The target was an antibiotic biosynthesis monooxygenase from Alphaproteobacteria.

Target sequence: MFAITAIIKTKKGHEDRMKKALLNVAQYVSLKEPETVSFYISQDISNPCMFTTYEGFPSEAAMERHSSSAAVEIFFGIAQPILDEEVVLFTSREISANLKQNKIKIFALY

Starting antibody Fv, with heavy (HC) and light (LC) chains each numbered sequentially: VH: QVQLKESGPGLVAPSQSLSITCTVSGFSLSDYILHWVRQPPGKGLEWLGVIFSEGETYYNSALMSRLSINRDNSKSQVFLKLNSLQTDDTAIYYCARRPSVFRSGFDYWGQGTLVTVSA VL: DIQMTQSPASLSASVGETVTITCRASENIFRLLAWYQHKQGKSPQLLVYNADKLAEGVPSRFSGSGSGTQFSLKINSLQPEDFGSYYCQHFLDGINTFGGGTKLEIK

In silico complex, binder last:
Amino acid sequence: MFAITAIIKTKKGHEDRMKKALLNVAQYVSLKEPETVSFYISQDISNPCMFTTYEGFPSEAAMERHSSSAAVEIFFGIAQPILDEEVVLFTSREISANLKQNKIKIFALY
Amino acid sequence: QVQLKESGPGLVAPSQSLSITCTVSGFSLSDYILHWVRQPPGKGLEWLGVIFSEGETYYNSALMSRLSINRDNSKSQVFLKLNSLQTDDTAIYYCARRPSVFRSGFDYWGQGTLVTVSA
Amino acid sequence: DIQMTQSPASLSASVGETVTITCRASENIFRLLAWYQHKQGKSPQLLVYNADKLAEGVPSRFSGSGSGTQFSLKINSLQPEDFGSYYCQHFLDGINTFGGGTKLEIK
Repeated sequence: MFAITAIIKTKKGHEDRMKKALLNVAQYVSLKEPETVSFYISQDISNPCMFTTYEGFPSEAAMERHSSSAAVEIFFGIAQPILDEEVVLFTSREISANLKQNKIKIFALY
Repeated sequence: QVQLKESGPGLVAPSQSLSITCTVSGFSLSDYILHWVRQPPGKGLEWLGVIFSEGETYYNSALMSRLSINRDNSKSQVFLKLNSLQTDDTAIYYCARRPSVFRSGFDYWGQGTLVTVSA
Repeated sequence: DIQMTQSPASLSASVGETVTITCRASENIFRLLAWYQHKQGKSPQLLVYNADKLAEGVPSRFSGSGSGTQFSLKINSLQPEDFGSYYCQHFLDGINTFGGGTKLEIK
């Protein structure tokens, strides 16, 4: 298992534009990347300008295909002018994952 | 070992179509970004277009009405087609690889193939 | 389209000198810029990516700098093998444009 972690800080007032751009990538992944294991996007509770992603892949090849897609290229084109600082990216081998069963059945079905 | 090699017709008459094949080895086409570039004699490099990992294409706006890029991942081949050739389409044509959207620049290039458009 | 203006168009220098080539973008391209060396009869070779990151195998006498609309390639202590043409290239929204090039001649 491989992962991409991104830490994204937007300029004040651009939070909704960044959220929409990230959700567009999530929709692309849902529709076009059946191999992608997970695609989590979080917005910080204290600072709405801060976003994190955690993106799971079964192989390096799957991660490379995602990182070479037009969808990600377009995302960075939208994100660049509204970034407050350079995106921090980590590409990682997943060492451990503990997933607890959620009471919300919708999560289990999606 | 990453390699790219262009194969083209050499000499083509005006108004006809140009087809160039880029054959790659050492990596999977479905995992990387492939670009086409040309250099007319005595001029600089001109970007032609790109095909991304999921197959989306973008083209130089000056050429997009005449230009198409396609690929066959099973044959490790990318194809450039340029219609309605004129003599100013004479150039060395290159294919090149971009490793990901996170890195600007093309880390590997083919040798280039000269195409001459002449009556 | 974004235009890339490269200067100087040609440059003469001696072995051991330091030279700087500049590139200006007509719009903000952030750090989405690369530098190439292109010798006659050979394929272009990547020198710098993301404006200031040295490509694998490129000698440390090459360095890139800049962001936004103004960028530079610096070559310290020129070597005989450094003659040739140099190009900048932008990468924004799936579209690319090369600069007009700089011909470097070694005295």

All structures and outcomes here were computed, and none was confirmed by experiment.

The first candidate, HC E56Y with HC S100T, was predicted to bind more weakly than the starting design, which remained the reference. In CDR-H2, tyrosine lay against the target's Ala70 as glutamate had. In CDR-H3, HC Ser100 had rested on target Ser67, whereas threonine only grazed Ser67 and Ser68, perhaps because its branched side chain fitted less closely.

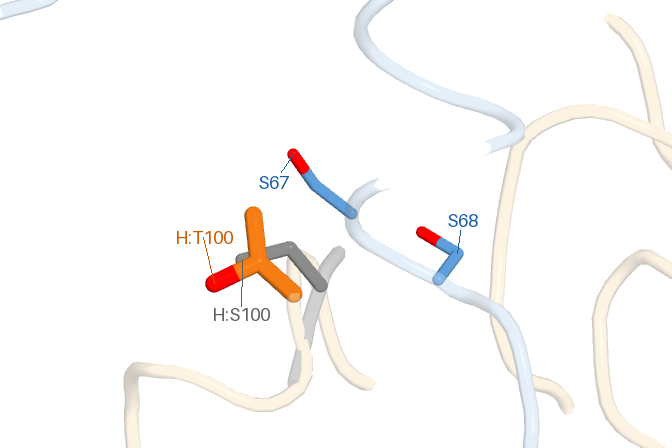
HC S100T beside target Ser67 and Ser68, with the old side chain in gray, the new in orange and target residues in blue. Only one of the repeated predictions is pictured each time, with dashes for its possible hydrogen bonds; the description keeps to bonds found in a majority of the models.

Combining HC D31R, HC F52T and LC D93Q gave much weaker predicted binding, and the complex could not be modelled reliably. HC Asp31 had formed a salt bridge with target Arg65, so arginine would bring like charges together. Threonine would lose much of the surface that HC Phe52 laid over the target's Ser69, Ala70 and Glu73. LC Asp93 had been marginal.

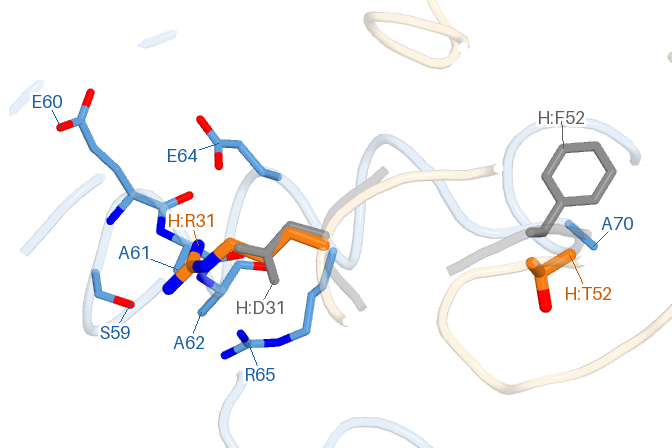
HC D31R and F52T laid onto the earlier pose, near target Glu64, Arg65 and Ala70.

HC R98Y with LC F30H was also predicted to bind far more weakly, leaving the placement uncertain. Tyrosine could not reproduce the salt bridge from HC Arg98 to target Glu73, and histidine offered a smaller, more polar ring where LC Phe30 had covered the target's Gln80 and Pro81. Either loss could have mattered.

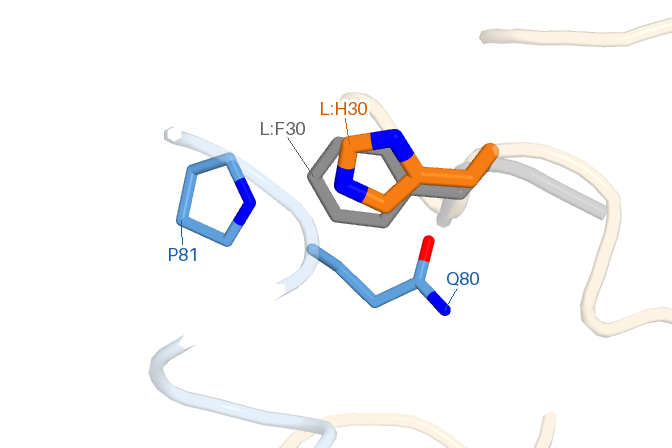
LC F30H laid onto the earlier pose, beside target Gln80 and Pro81.

The candidate carrying HC F102R and LC F30Y was predicted to bind more weakly. Arginine kept the phenylalanine's contacts with target Phe76 and Leu89 but lost Ser67 and Val72, although HC Val101 now reached Phe76. A charged group probably suited this largely hydrophobic patch poorly. LC Tyr30 preserved the contacts with Gln80 and Pro81.

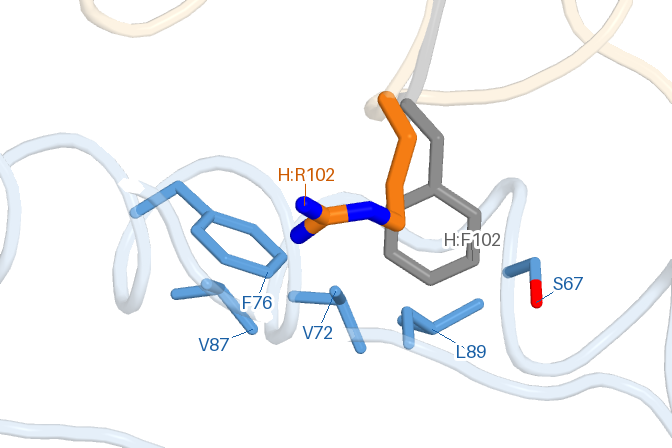
HC F102R among target Ser67, Val72, Phe76 and Leu89.

With HC E54M and HC P99Y, predicted binding was far weaker and no dependable arrangement emerged. HC Glu54 had hydrogen-bonded to the target backbone at Ala70 and Ala71, near the start of a helix, where a carboxylate is well suited and methionine cannot substitute. Replacing HC Pro99, whose backbone bonded to target Ser68, may also have reshaped CDR-H3.

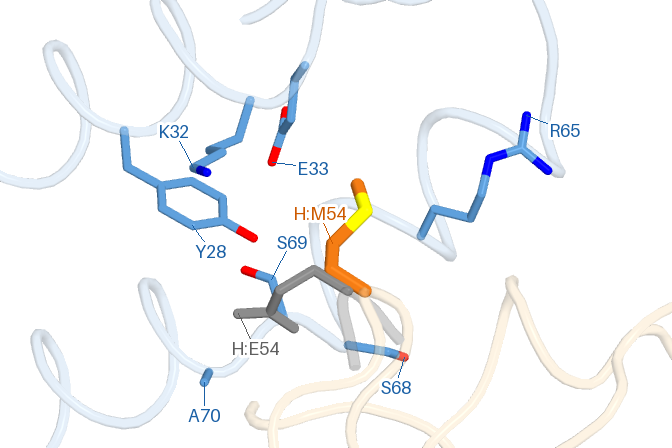
HC E54M near target Tyr28, Ser69 and Ala70.

HC D31N with HC Y32K, both in CDR-H1, was predicted to bind more tightly and became the reference. Asparagine exchanged the salt bridge to target Arg65 for a hydrogen bond, kept the backbone bond to Ser68, and removed a negative charge beside Glu64. Lysine formed a salt bridge with Glu64, which tyrosine had merely leaned against. Together they appeared to match this helix's charges better.

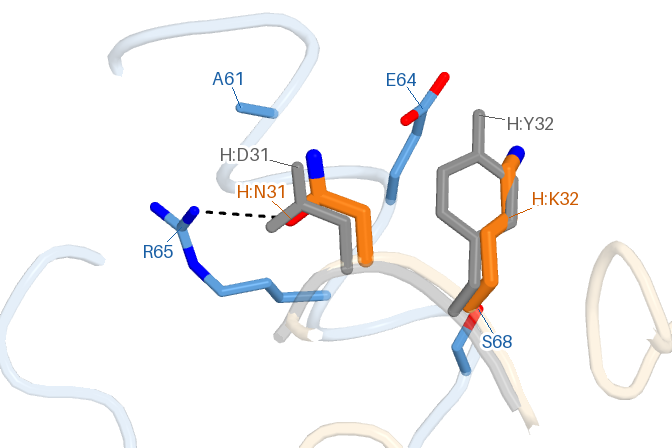
HC D31N and Y32K facing target Ala61, Glu64, Arg65 and Ser68.

Adding HC I33T and LC L92F weakened predicted binding. Threonine still met target Ser68, and phenylalanine in CDR-L3 settled against the target's Gly77 and Gln80, where leucine had made little contact. HC Asn31 lost its packing with Glu64, but the contacts did not clearly explain the decline.

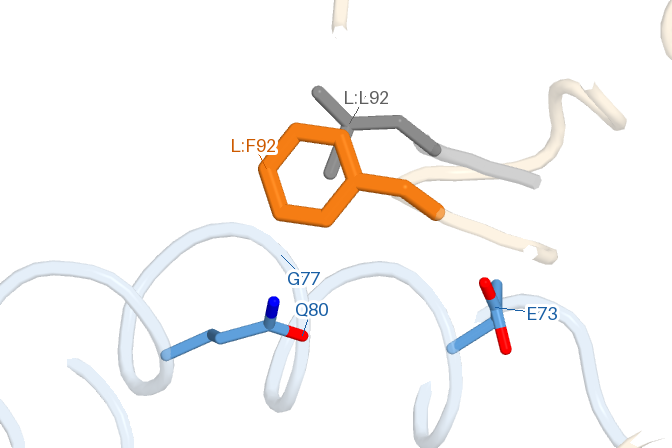
LC L92F near target Glu73, Gly77 and Gln80.

A candidate with HC E54R, HC R98G and LC F30H was predicted to bind much more weakly. HC Arg54 abandoned the backbone of target Ala70 and Ala71 for salt bridges with the target's Glu33 and Glu35, approaching the like-charged Arg65. Glycine forfeited the bridge to Glu73, histidine retained only Pro81, and CDR-H3 lost its backbone bonds to Ser67 and Ser68. New LC contacts with Phe76 and Glu73 apparently did not compensate.

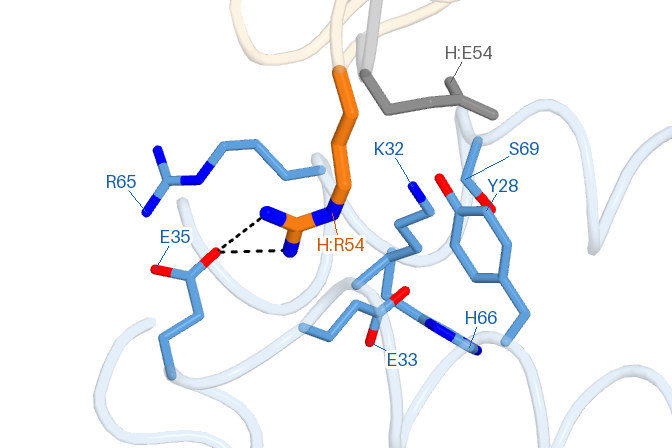
HC E54R near target Tyr28, Glu33, Glu35 and Arg65.

HC I33Y, HC P99I and HC S100R together were predicted to bind far more weakly, without a trustworthy model of the complex. The original residues had all met target Ser67 or Ser68, and three larger side chains may have crowded this close approach.

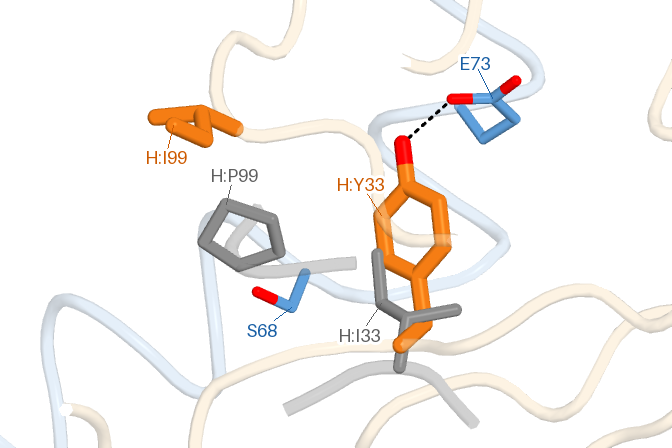
HC I33Y and P99I near target Ser68 and Glu73.

Predicted binding was likewise much weaker for HC I33T with LC G94Y. Threonine again kept contact with target Ser68. LC Gly94 had bonded to target Glu73 through its backbone, whereas tyrosine only brushed Glu73 and Ile74. The loop may have needed glycine's small size or flexibility, although that edit was not tested alone.

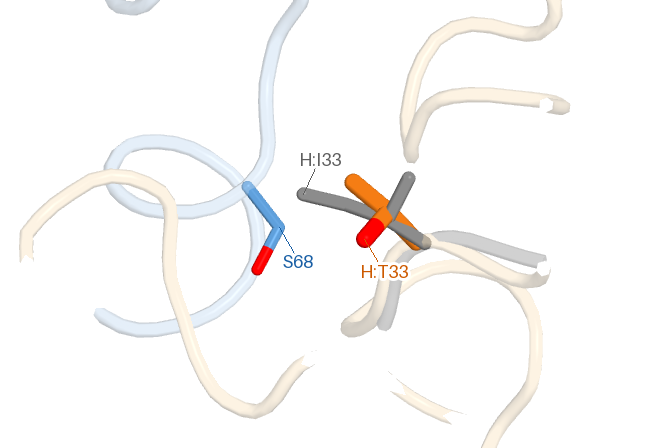
HC I33T beside target Ser68.

The pairing of HC V101Y and LC F30G was predicted to bind more weakly. HC Val101 had bonded to the backbone of target Ser67 and nestled among Ser68, Val72 and Glu73; tyrosine, possibly too large, made no lasting contact. Glycine scarcely reached Gln80 and Pro81. LC Lys53 gained a salt bridge to target Glu86, but HC bonds to Ser68 and Ala71 were lost.

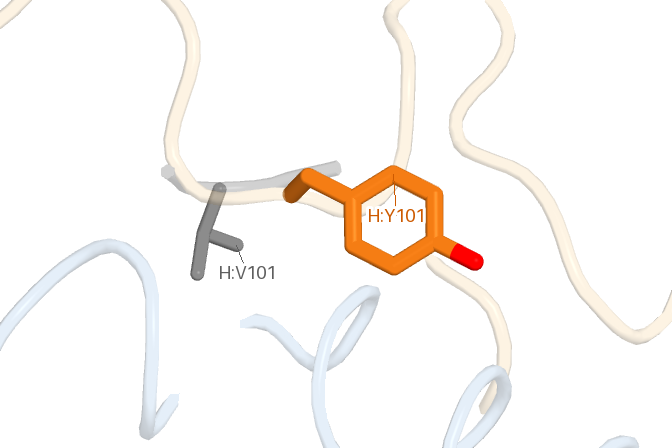
HC V101Y, with the old binder laid onto the new pose and no target residue close enough to draw.

HC S30Y, HC F52L and HC S53P made predicted binding far weaker and left the docking unresolved. HC Ser53 had hydrogen-bonded to the target backbone at Arg65, Ser68 and Ser69, and proline has neither a hydroxyl nor a backbone NH to offer. Leucine removed the neighboring aromatic ring, while HC Ser30 had only skimmed Arg65.

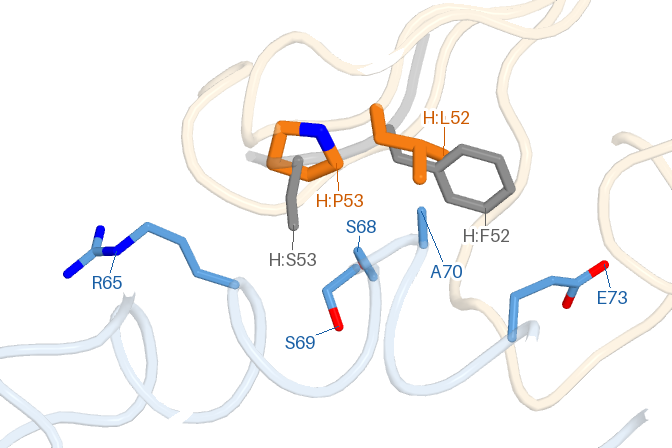
HC S53P and F52L laid onto the earlier pose, near target Arg65, Ser68, Ser69 and Glu73.

The candidate with HC F52Y and HC F102Y was predicted to bind more tightly and became the reference. HC Tyr52 kept the ring's contacts and added a hydrogen bond to target Glu73, a plausible source of the gain. HC Tyr102 held Ser67, Phe76 and Leu89 but lost Val72. Elsewhere, LC Arg31 gained a salt bridge with target Glu86, and LC Gly94 lost its bond to Glu73.

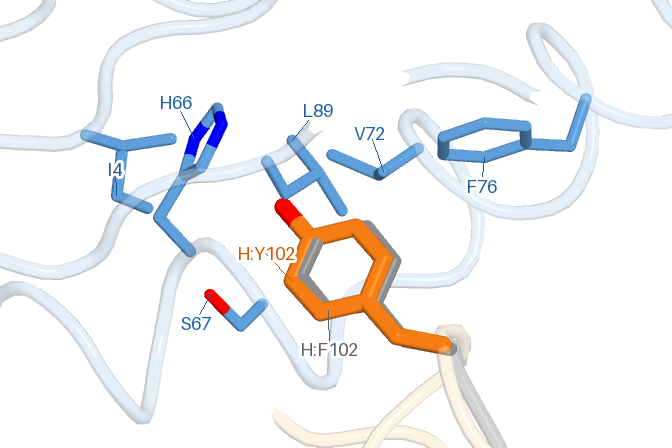
HC F102Y among target Ser67, Val72, Phe76 and Leu89.

Introducing HC K32Y, HC I33K and HC V101I gave far weaker predicted binding, in a different pose. The restored tyrosine made no stable contact, and HC Lys33 took over the salt bridge to target Glu64. Isoleucine met the target's Met63, Ser67 and Thr91, losing valine's backbone bond and its place beside Val72 and Phe76. Keeping the bridge thus seemed insufficient to hold the arrangement.

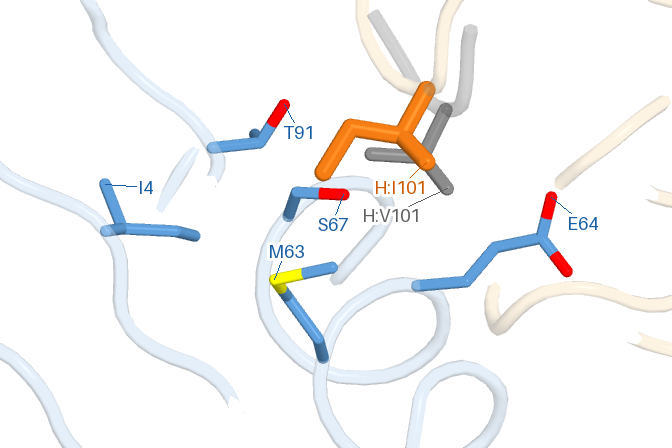
HC V101I near target Met63, Ser67 and Thr91, with the old binder laid onto the new pose.

HC E56V, LC F30Y and LC D93G were together predicted to bind more tightly, and this candidate became the reference. Valine still met target Ala70, tyrosine still covered Gln80 and Pro81, and glycine stayed peripheral to Glu73. The contacts offered no clear explanation, though removing two carboxylates may have eased repulsion from Glu73. LC F30Y had earlier accompanied a decline, so its own effect remained uncertain.

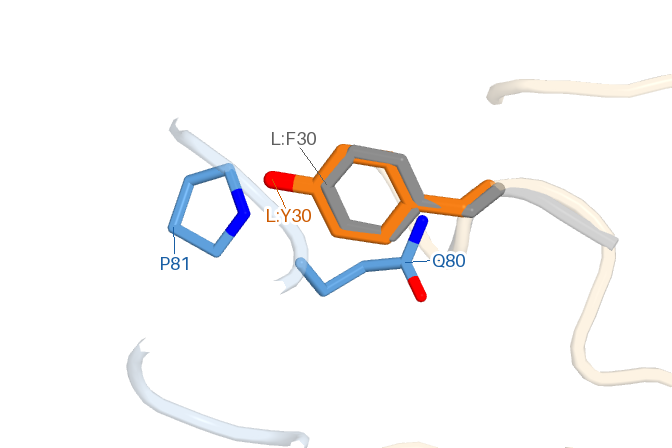
LC F30Y against target Gln80 and Pro81.

LC R31K with LC L32N left predicted binding essentially unchanged, and the reference was retained. Neither basic residue engaged the target consistently, so the earlier bridge to Glu86 had not persisted. Asparagine, like leucine, only grazed target Gln80.

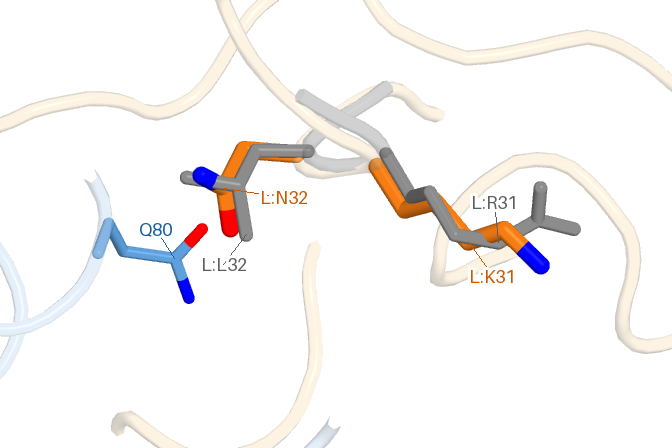
LC L32N and R31K near target Gln80.

The best design carried HC D31N, Y32K, F52Y, E56V and F102Y, with LC F30Y and D93G. It had a confidently modelled interface and was predicted to bind far more tightly than the starting design.

Final sequence: VH: QVQLKESGPGLVAPSQSLSITCTVSGFSLSNKILHWVRQPPGKGLEWLGVIYSEGVTYYNSALMSRLSINRDNSKSQVFLKLNSLQTDDTAIYYCARRPSVYRSGFDYWGQGTLVTVSA VL: DIQMTQSPASLSASVGETVTITCRASENIYRLLAWYQHKQGKSPQLLVYNADKLAEGVPSRFSGSGSGTQFSLKINSLQPEDFGSYYCQHFLGGINTFGGGTKLEIK

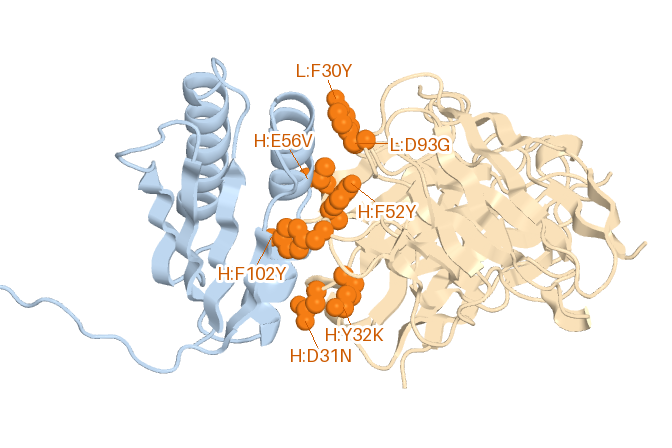
The final complex, with the target in pale blue, the binder in pale orange and side chains differing from the start as orange spheres.

The predictions favored a binder centered on the target's stretch from Glu64 to Phe76, although grouped edits left individual contributions inferred. Facing Glu64 and Arg65, they favored neutral, polar HC Asn31 beside positive HC Lys32. HC Ser53 and Glu54 supplied hydrogen bonds to the target backbone, while HC Arg98 and Tyr52 offered Glu73 a charge and a hydroxyl. Compact HC Ile33, Pro99, Ser100 and Val101 fitted around Ser67 and Ser68. Aromatic rings suited HC position 102, over Phe76 and Leu89, and LC position 30, over Gln80 and Pro81. The predictions disfavored candidates that enlarged the compact residues or LC Gly94, shrank or charged these rings, or removed the polar side chains at HC positions 53, 54 and 98, even when new contacts appeared elsewhere.